Interface mutations in a nanobody designed against an EF-Tu-like domain

The target was a translation elongation factor EFTu-like domain-containing protein, possibly a single domain of it.

Target sequence: MEEVSPAEEGKLIGKVTHYFSNIGVAVIELSDTLKVGDTIRIVGGETDFNQVVESMEVEHQKVKEAKSGDSVGLKVSQKVRDGYKAYKL

Starting nanobody sequence: EVQLVESGGGLVKPGGSLRLSCAASGFTIEDYAMAWFRQAPGKEREFVSAIHDHGYIEYARSVKGRFTISRDNAKNSLYLQMNSLRAEDTAVYYCAARGGDLFSLDPEYIDYWGQGTLVTVSS

Here is the predicted structure of the unmutated complex.
């Protein structure tokens, strides 16, 4: 699958605040809107990857959209750590 | 036999405080994600706060900064300190437990529920 071109801006939308390593779930505190179907980029340390948001929870309820100030739980494809930054592409 | 017994509910004026307790028996709360949920009349049960077995603490956005969750492993008890109470906080408050090192505390995944304690915030 071809990735989106480098000209597309990644907009900072949040930071990782916790990671459940047994199940690969990150908690991300949002500073902007995130929707199911968006592509996010998570960057920190040697980690830099993109993924589609297929499902997410706010306050332990599945949602299709989350807003600034929400903390979302979502499964991530690679290990992440607190402080990693999330961008919407 | 597993039991969660909530106490500490009551009537309080807006701006007041209450401390809820949940005494657990039949399991060790240290090994569980422990949570508070609440249910207002005619509404769905909603998440309030949790403390996970590894110590990670969560608050619903509506209570963050006003409520404090804690636990006492020696007494096998969970607590919720509720300050700056508002009419919107009126609800039955439930203690809940989910075993394992898992993220979701969707009510459908909760292993044990208490019977609830009523908090009424009214002039």
């Amino acid at each position: 699958m071809e990735e989106v071109s480098p000209a597309e801006e990644g907009k900072l939308i949040g930071k990782v605040t916790h990671y459940f390593s047994n199940i690969g779930v990150a908690v991300i505190e949002l500073s902007d809107t995130l929707k199911v179907g968006d592509t996010i980029r998570i960057v920190g340390g040697e980690t830099d990857f993109n993924q589609v948001v297929e499902s997410m929870e706010v306050e332990h309820q599945k949602v299709k959209e989350a807003k600034s100030g929400d903390s979302v739980g979502l499964k991530v494809s690679q290990k992440v750590r607190d402080g990693y930054k999330a961008y919407k592409l | 036999e597993v039991q969660l017994v909530e106490s500490g509910g009551g009537l309080v004026k807006p701006g007041g405080s209450l401390r809820l307790s949940c005494a657990a028996s039949g399991f060790t709360i240290e090994d569980y994600a422990m949570a508070w949920f609440r249910q207002a009349p005619g509404k769905e049960r909603e998440f309030v706060s949790a403390i996970h077995d590894h110590g990670y603490i969560e608050y619903a956005r509506s209570v963050k900064g006003r409520f404090t969750i804690s636990r006492d492993n020696a007494k096998n008890s969970l607590y919720l300190q509720m300050n700056s109470l508002r009419a919107e906080d009126t609800a039955v408050y439930y203690c809940a437990a989910r075993g394992g090192d898992l993220f979701s505390l969707d009510p459908e995944y909760i292993d044990y529920w208490g019977q609830g304690t009523l908090v009424t915030v009214s002039s």

All complexes were modeled, and every binding outcome is a prediction drawn from those models rather than a measurement.

The first candidate carried F103L in CDR3 of the nanobody (numbered sequentially along the chain). In the starting design, which served as the initial baseline, F103 lay against target F20, V25, E57, H60 and G73. The candidate ranked far lower and was set aside. No reliable bound arrangement emerged, so the leucine's contacts could not be assigned. Leucine is hydrophobic but lacks a broad, flat ring, which suggested that shape mattered at this site.

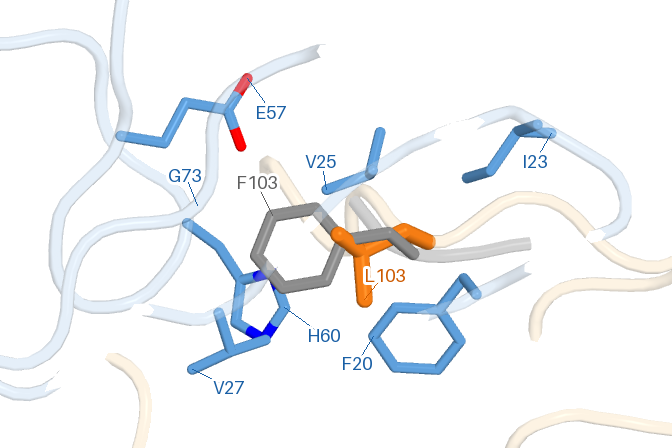
F103L near target F20, V25, E57 and H60, with the old side chain in gray, the new one in orange and target residues in blue. Here and below, any dashes link polar atoms that lie close in one sampled model; the text follows the consensus of the predictions, so the two can differ.

E58V+F103W enlarged the same ring and also replaced E58 in CDR2, which hydrogen-bonded to target H60 and rested against it. Predicted binding was much weaker, and the pair was dropped. The model could not place this nanobody with confidence. A valine side chain cannot form the hydrogen bond, and tryptophan may have been too bulky, but the two effects could not be separated.

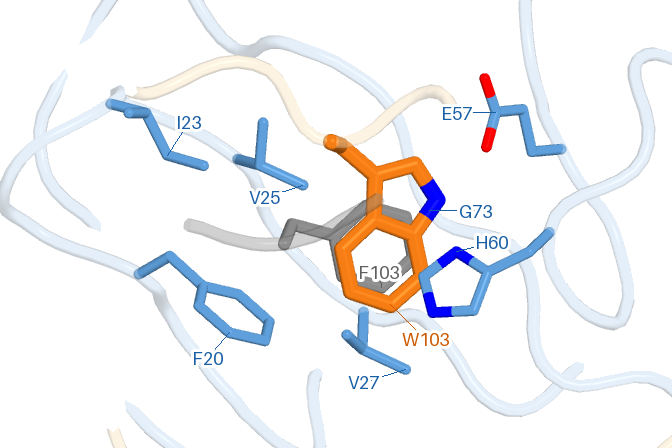
F103W with target F20, V25, E57, H60 and G73.

F103M put a flexible, sulfur-containing side chain where the ring had spanned the target surface from F20 and V25 to H60. This candidate was far less likely to bind, by the model, and F103 was kept. Its position on the target was uncertain. As with leucine, hydrophobicity alone seemed unable to stand in for the phenyl ring.

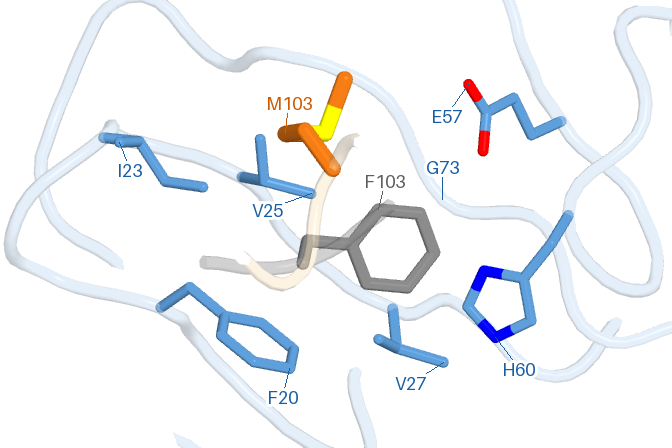
F103M, superimposed on the baseline pose, with target F20, V25, E57 and H60.

L105N changed a CDR3 leucine that leaned on target H60 and hydrogen-bonded to it through the backbone. The mutation was predicted to weaken binding greatly and was not retained. The modeled complex was too uncertain to interpret. Because asparagine keeps the same backbone groups, the likelier cause was a loss of nonpolar packing or a change in loop shape.

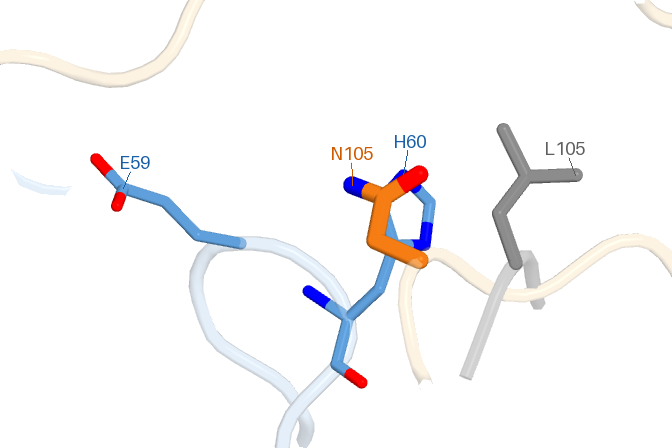
L105N, superimposed on the baseline pose, beside target E59 and H60.

In D101Q+L105N, the same replacement beside target H60 was joined by a change at CDR3 residue D101, which touched target N22 and hydrogen-bonded to it. The pair ranked far below the baseline and was discarded. No dependable contacts could be read. L105N had been very damaging alone, so the result said little about glutamine at position 101, except that it provided no rescue.

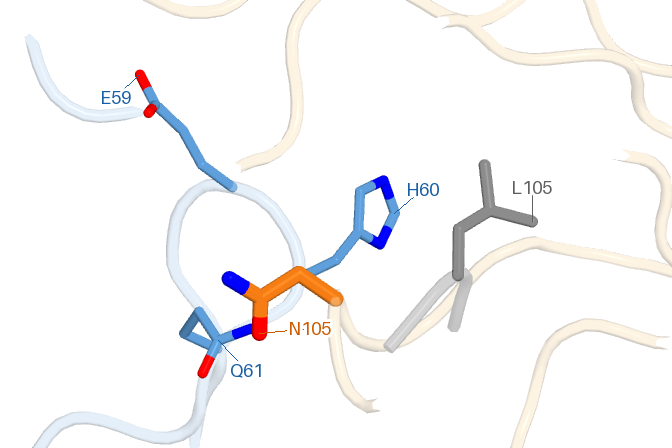
L105N in the double mutant, superimposed on the baseline pose, with target E59, H60 and Q61.

S104L exchanged a small CDR3 serine, hydrogen-bonded to target E57, for a larger nonpolar residue. The candidate was expected to be a much weaker binder, and serine stayed. The model found no convincing way to dock it. Leucine has no hydroxyl to offer the glutamate, and its bulk may also have crowded that charged group.

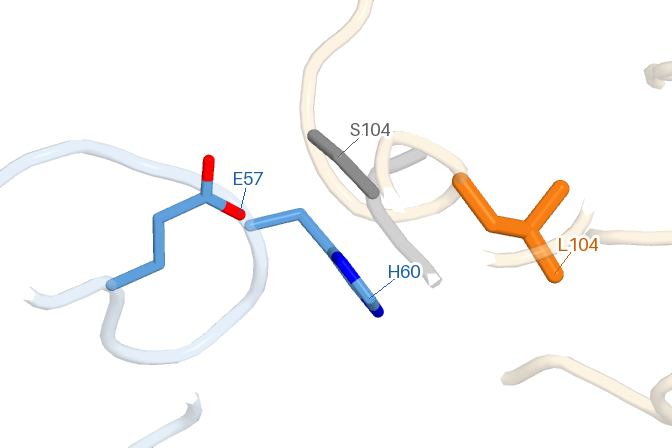
S104L, superimposed on the baseline pose, near target E57 and H60.

E58T shortened the CDR2 side chain that contacted and hydrogen-bonded to target H60, and removed its charge. Predicted binding was far weaker, leaving the baseline unchanged. The binding geometry was unresolved. Threonine can form hydrogen bonds, so the result suggested that the reach of glutamate, its carboxylate or both were needed to engage the histidine.

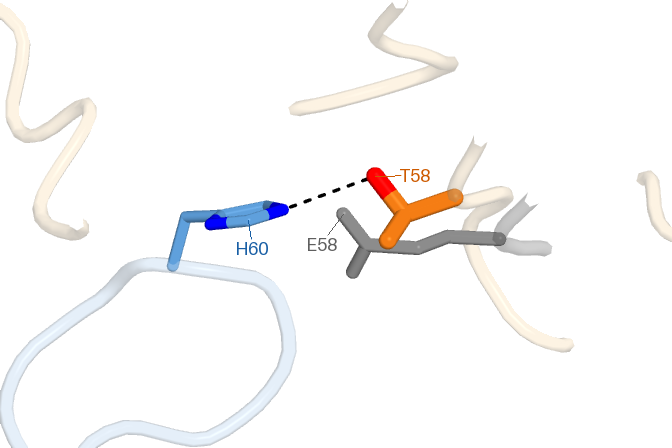
E58T beside target H60.

L102S altered a CDR3 leucine that only grazed target I23. The candidate ranked higher and became the baseline. Serine made similarly marginal contact with I23, so the contacts did not explain the gain. A small polar residue may simply have suited a loop position where the target buried little of the leucine.

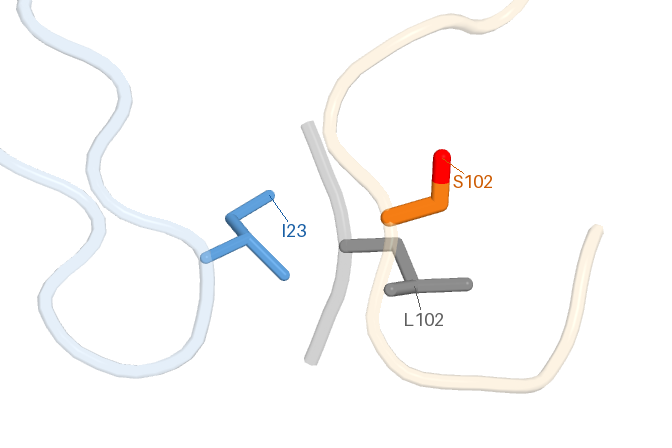
L102S next to target I23.

On the L102S background, Y56Q replaced a CDR2 tyrosine that lay against target H18, F20 and V27. By the model, the resulting nanobody was much less likely to bind, and the mutation was rejected. It had no well-defined placement on the target. Glutamine keeps a polar tip but probably could not reproduce the packing of an aromatic ring over these strand residues.

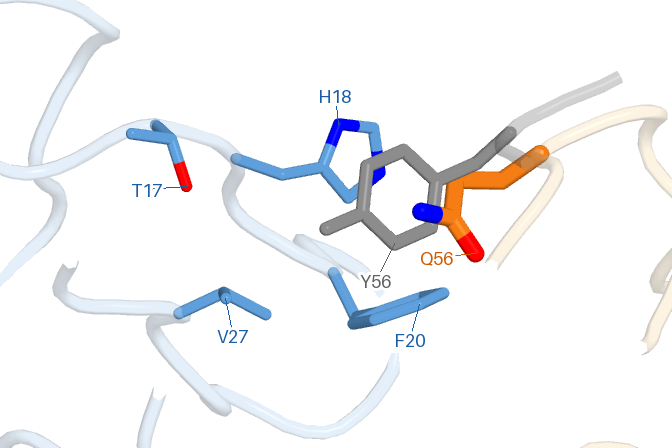
Y56Q with target T17, H18, F20 and V27.

H52W, also in CDR2, introduced a larger ring in place of a histidine that contacted target F20. It was predicted to strengthen binding and was carried forward with L102S. W52 kept the contact with F20 and also reached target H60, although nanobody Y56 lost its contact with target V27. The broader indole probably filled the space between F20 and H60 well enough to outweigh that loss.

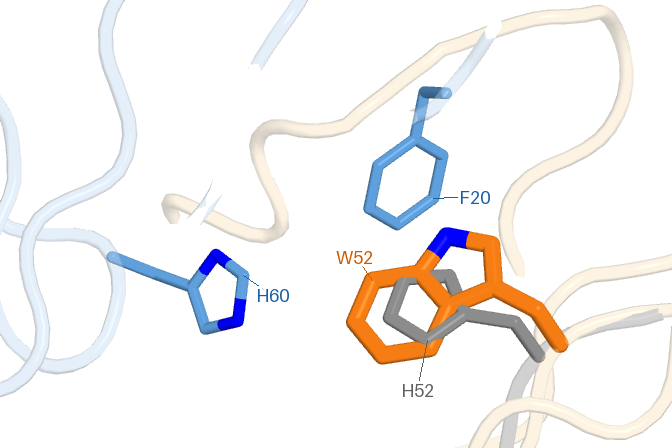
H52W with target F20 and H60.

D106R+Y109L changed two CDR3 residues: D106 sat at the edge of contact with target H60 and Q61, and Y109 had no consistent target partner. Predicted binding was stronger, and both mutations entered the baseline. R106 lay against target E57 and K62 and formed a salt bridge with E57, whereas L109 likewise had no lasting contact. The charge reversal near E57 was a plausible source of the gain, despite possible repulsion from the positive K62. Neither mutation was tested alone, however, so the gain could be assigned only to the pair.

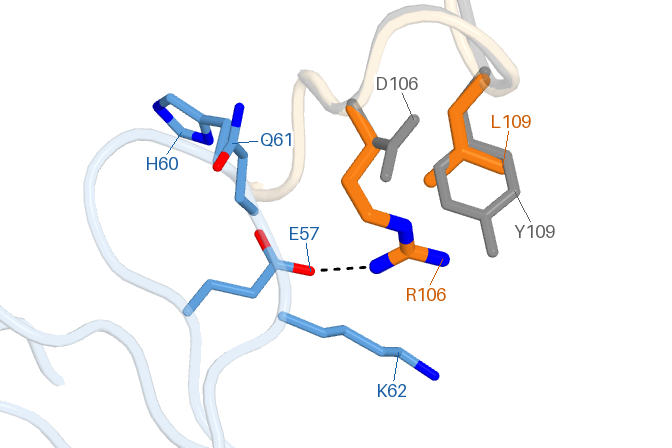
D106R+Y109L with target E57, H60, Q61 and K62.

S104R+L105S replaced both the serine that hydrogen-bonded to target E57 and the leucine that met target H60 through packing and a backbone hydrogen bond. The candidate ranked far lower than the updated baseline and was not kept. Its bound arrangement could not be trusted. Arginine can pair with glutamate, but it may have been too large here or too close to nanobody R106, while serine offered little nonpolar surface at position 105. Either change could have been responsible.

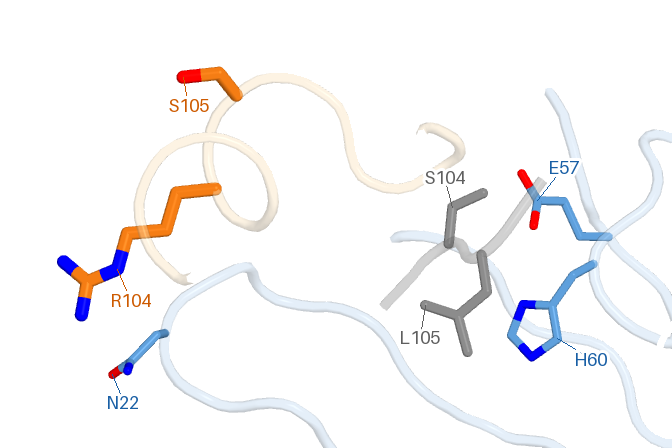
S104R+L105S, superimposed on the baseline pose, with target N22, E57 and H60.

F103E placed a negative charge where the phenyl ring contacted target F20, V25, E57, H60 and G73. The mutation was predicted to weaken binding sharply and was dropped. E103 touched target F20, I23 and V25, but the contacts with E57, H60 and G73 were gone. A carboxylate was probably ill suited to a largely nonpolar patch bordered by the target's own acidic E57.

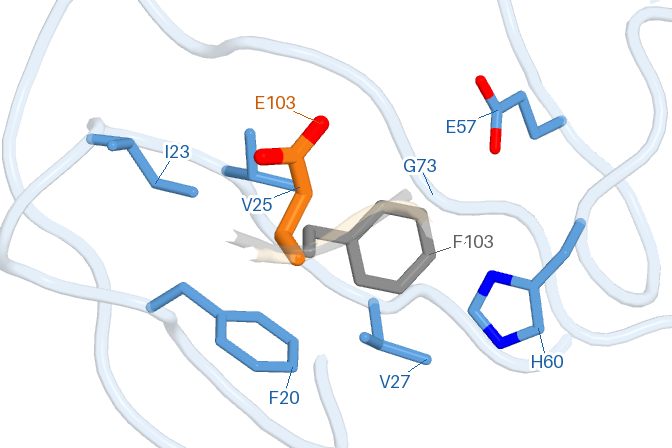
F103E among target F20, I23, V25, E57 and H60.

F103S substituted a small, neutral side chain for the ring covering that same patch. This candidate was expected to be a weaker binder, and phenylalanine was again retained. S103 still touched target F20 and V25 but did not reach E57, H60 or G73, consistent with an underfilled site. The penalty was milder than for glutamate, perhaps because no charge was introduced. It was also milder than for leucine or methionine, but those were tested on an earlier baseline and were not directly comparable.

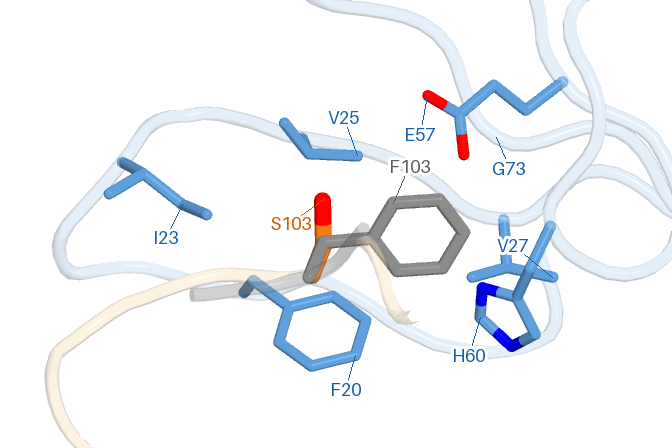
F103S with target F20, V25, E57, H60 and G73.

S102T added a methyl group to the CDR3 serine, which in this baseline brushed target F20 and I23. Predicted binding was essentially unchanged, so S102 remained. Threonine made the same faint contacts, and elsewhere nanobody R61 gained a hydrogen bond to the backbone of target G69, without evident benefit. This peripheral position appeared to accept either small hydroxyl-bearing residue.

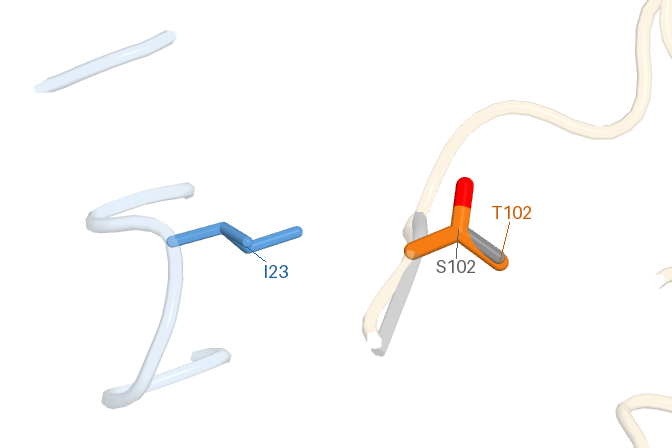
S102T next to target I23.

D101F put an aromatic ring in place of the CDR3 aspartate that hydrogen-bonded to target N22. The candidate ranked lower and was not adopted. F101 rested against N22 but lacked the hydrogen bond, suggesting that this target loop amide was better served by a polar partner than by added nonpolar surface.

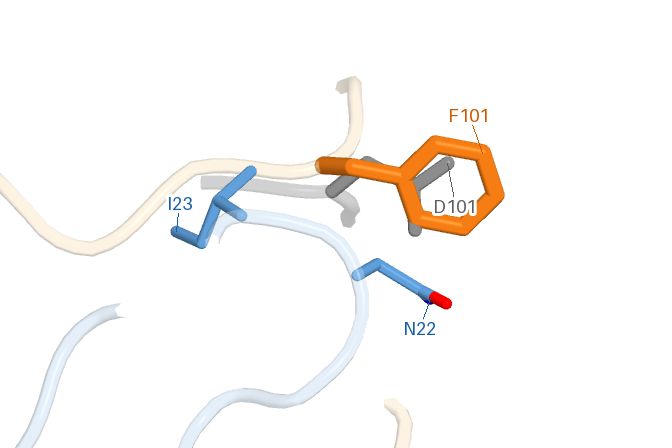
D101F near target N22 and I23.

The best design overall was H52W+L102S+D106R+Y109L. It ranked far higher than the starting nanobody, and its interface was modeled with confidence.

Final nanobody sequence: EVQLVESGGGLVKPGGSLRLSCAASGFTIEDYAMAWFRQAPGKEREFVSAIWDHGYIEYARSVKGRFTISRDNAKNSLYLQMNSLRAEDTAVYYCAARGGDSFSLRPELIDYWGQGTLVTVSS

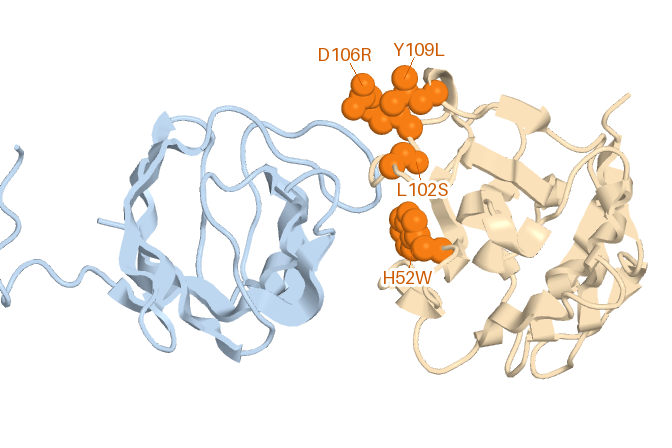
The whole final complex, with the target in pale blue, the nanobody in pale orange and side chains that differ from the start as orange spheres.

Taken together, the predictions favored a binder that surrounded target F20 and H60 with aromatic and other nonpolar side chains. On the nanobody, this meant phenylalanine at 103, tryptophan at 52 touching both residues, tyrosine at 56 over target H18 and F20, and leucine at 105 against target H60. Around this core they favored matched polar partners: nanobody E58 for target H60, D101 for target N22 and the small S104 for target E57. Nanobody R106, favored together with L109, added a salt bridge to target E57, and a small polar residue was preferred to leucine at 102. Other modeled contacts were never tested by mutation, including those of nanobody F47 with target E59 and H60, nanobody H54 with target H18 and F20, and nanobody R61 with target E59, G69 and D70.

The predictions disfavored giving up the nanobody's rings at 56 and 103, shortening the acidic side chain at 58, making position 105 polar, or trading the hydrogen-bonding residues at 101 and 104 for bulky hydrophobic ones.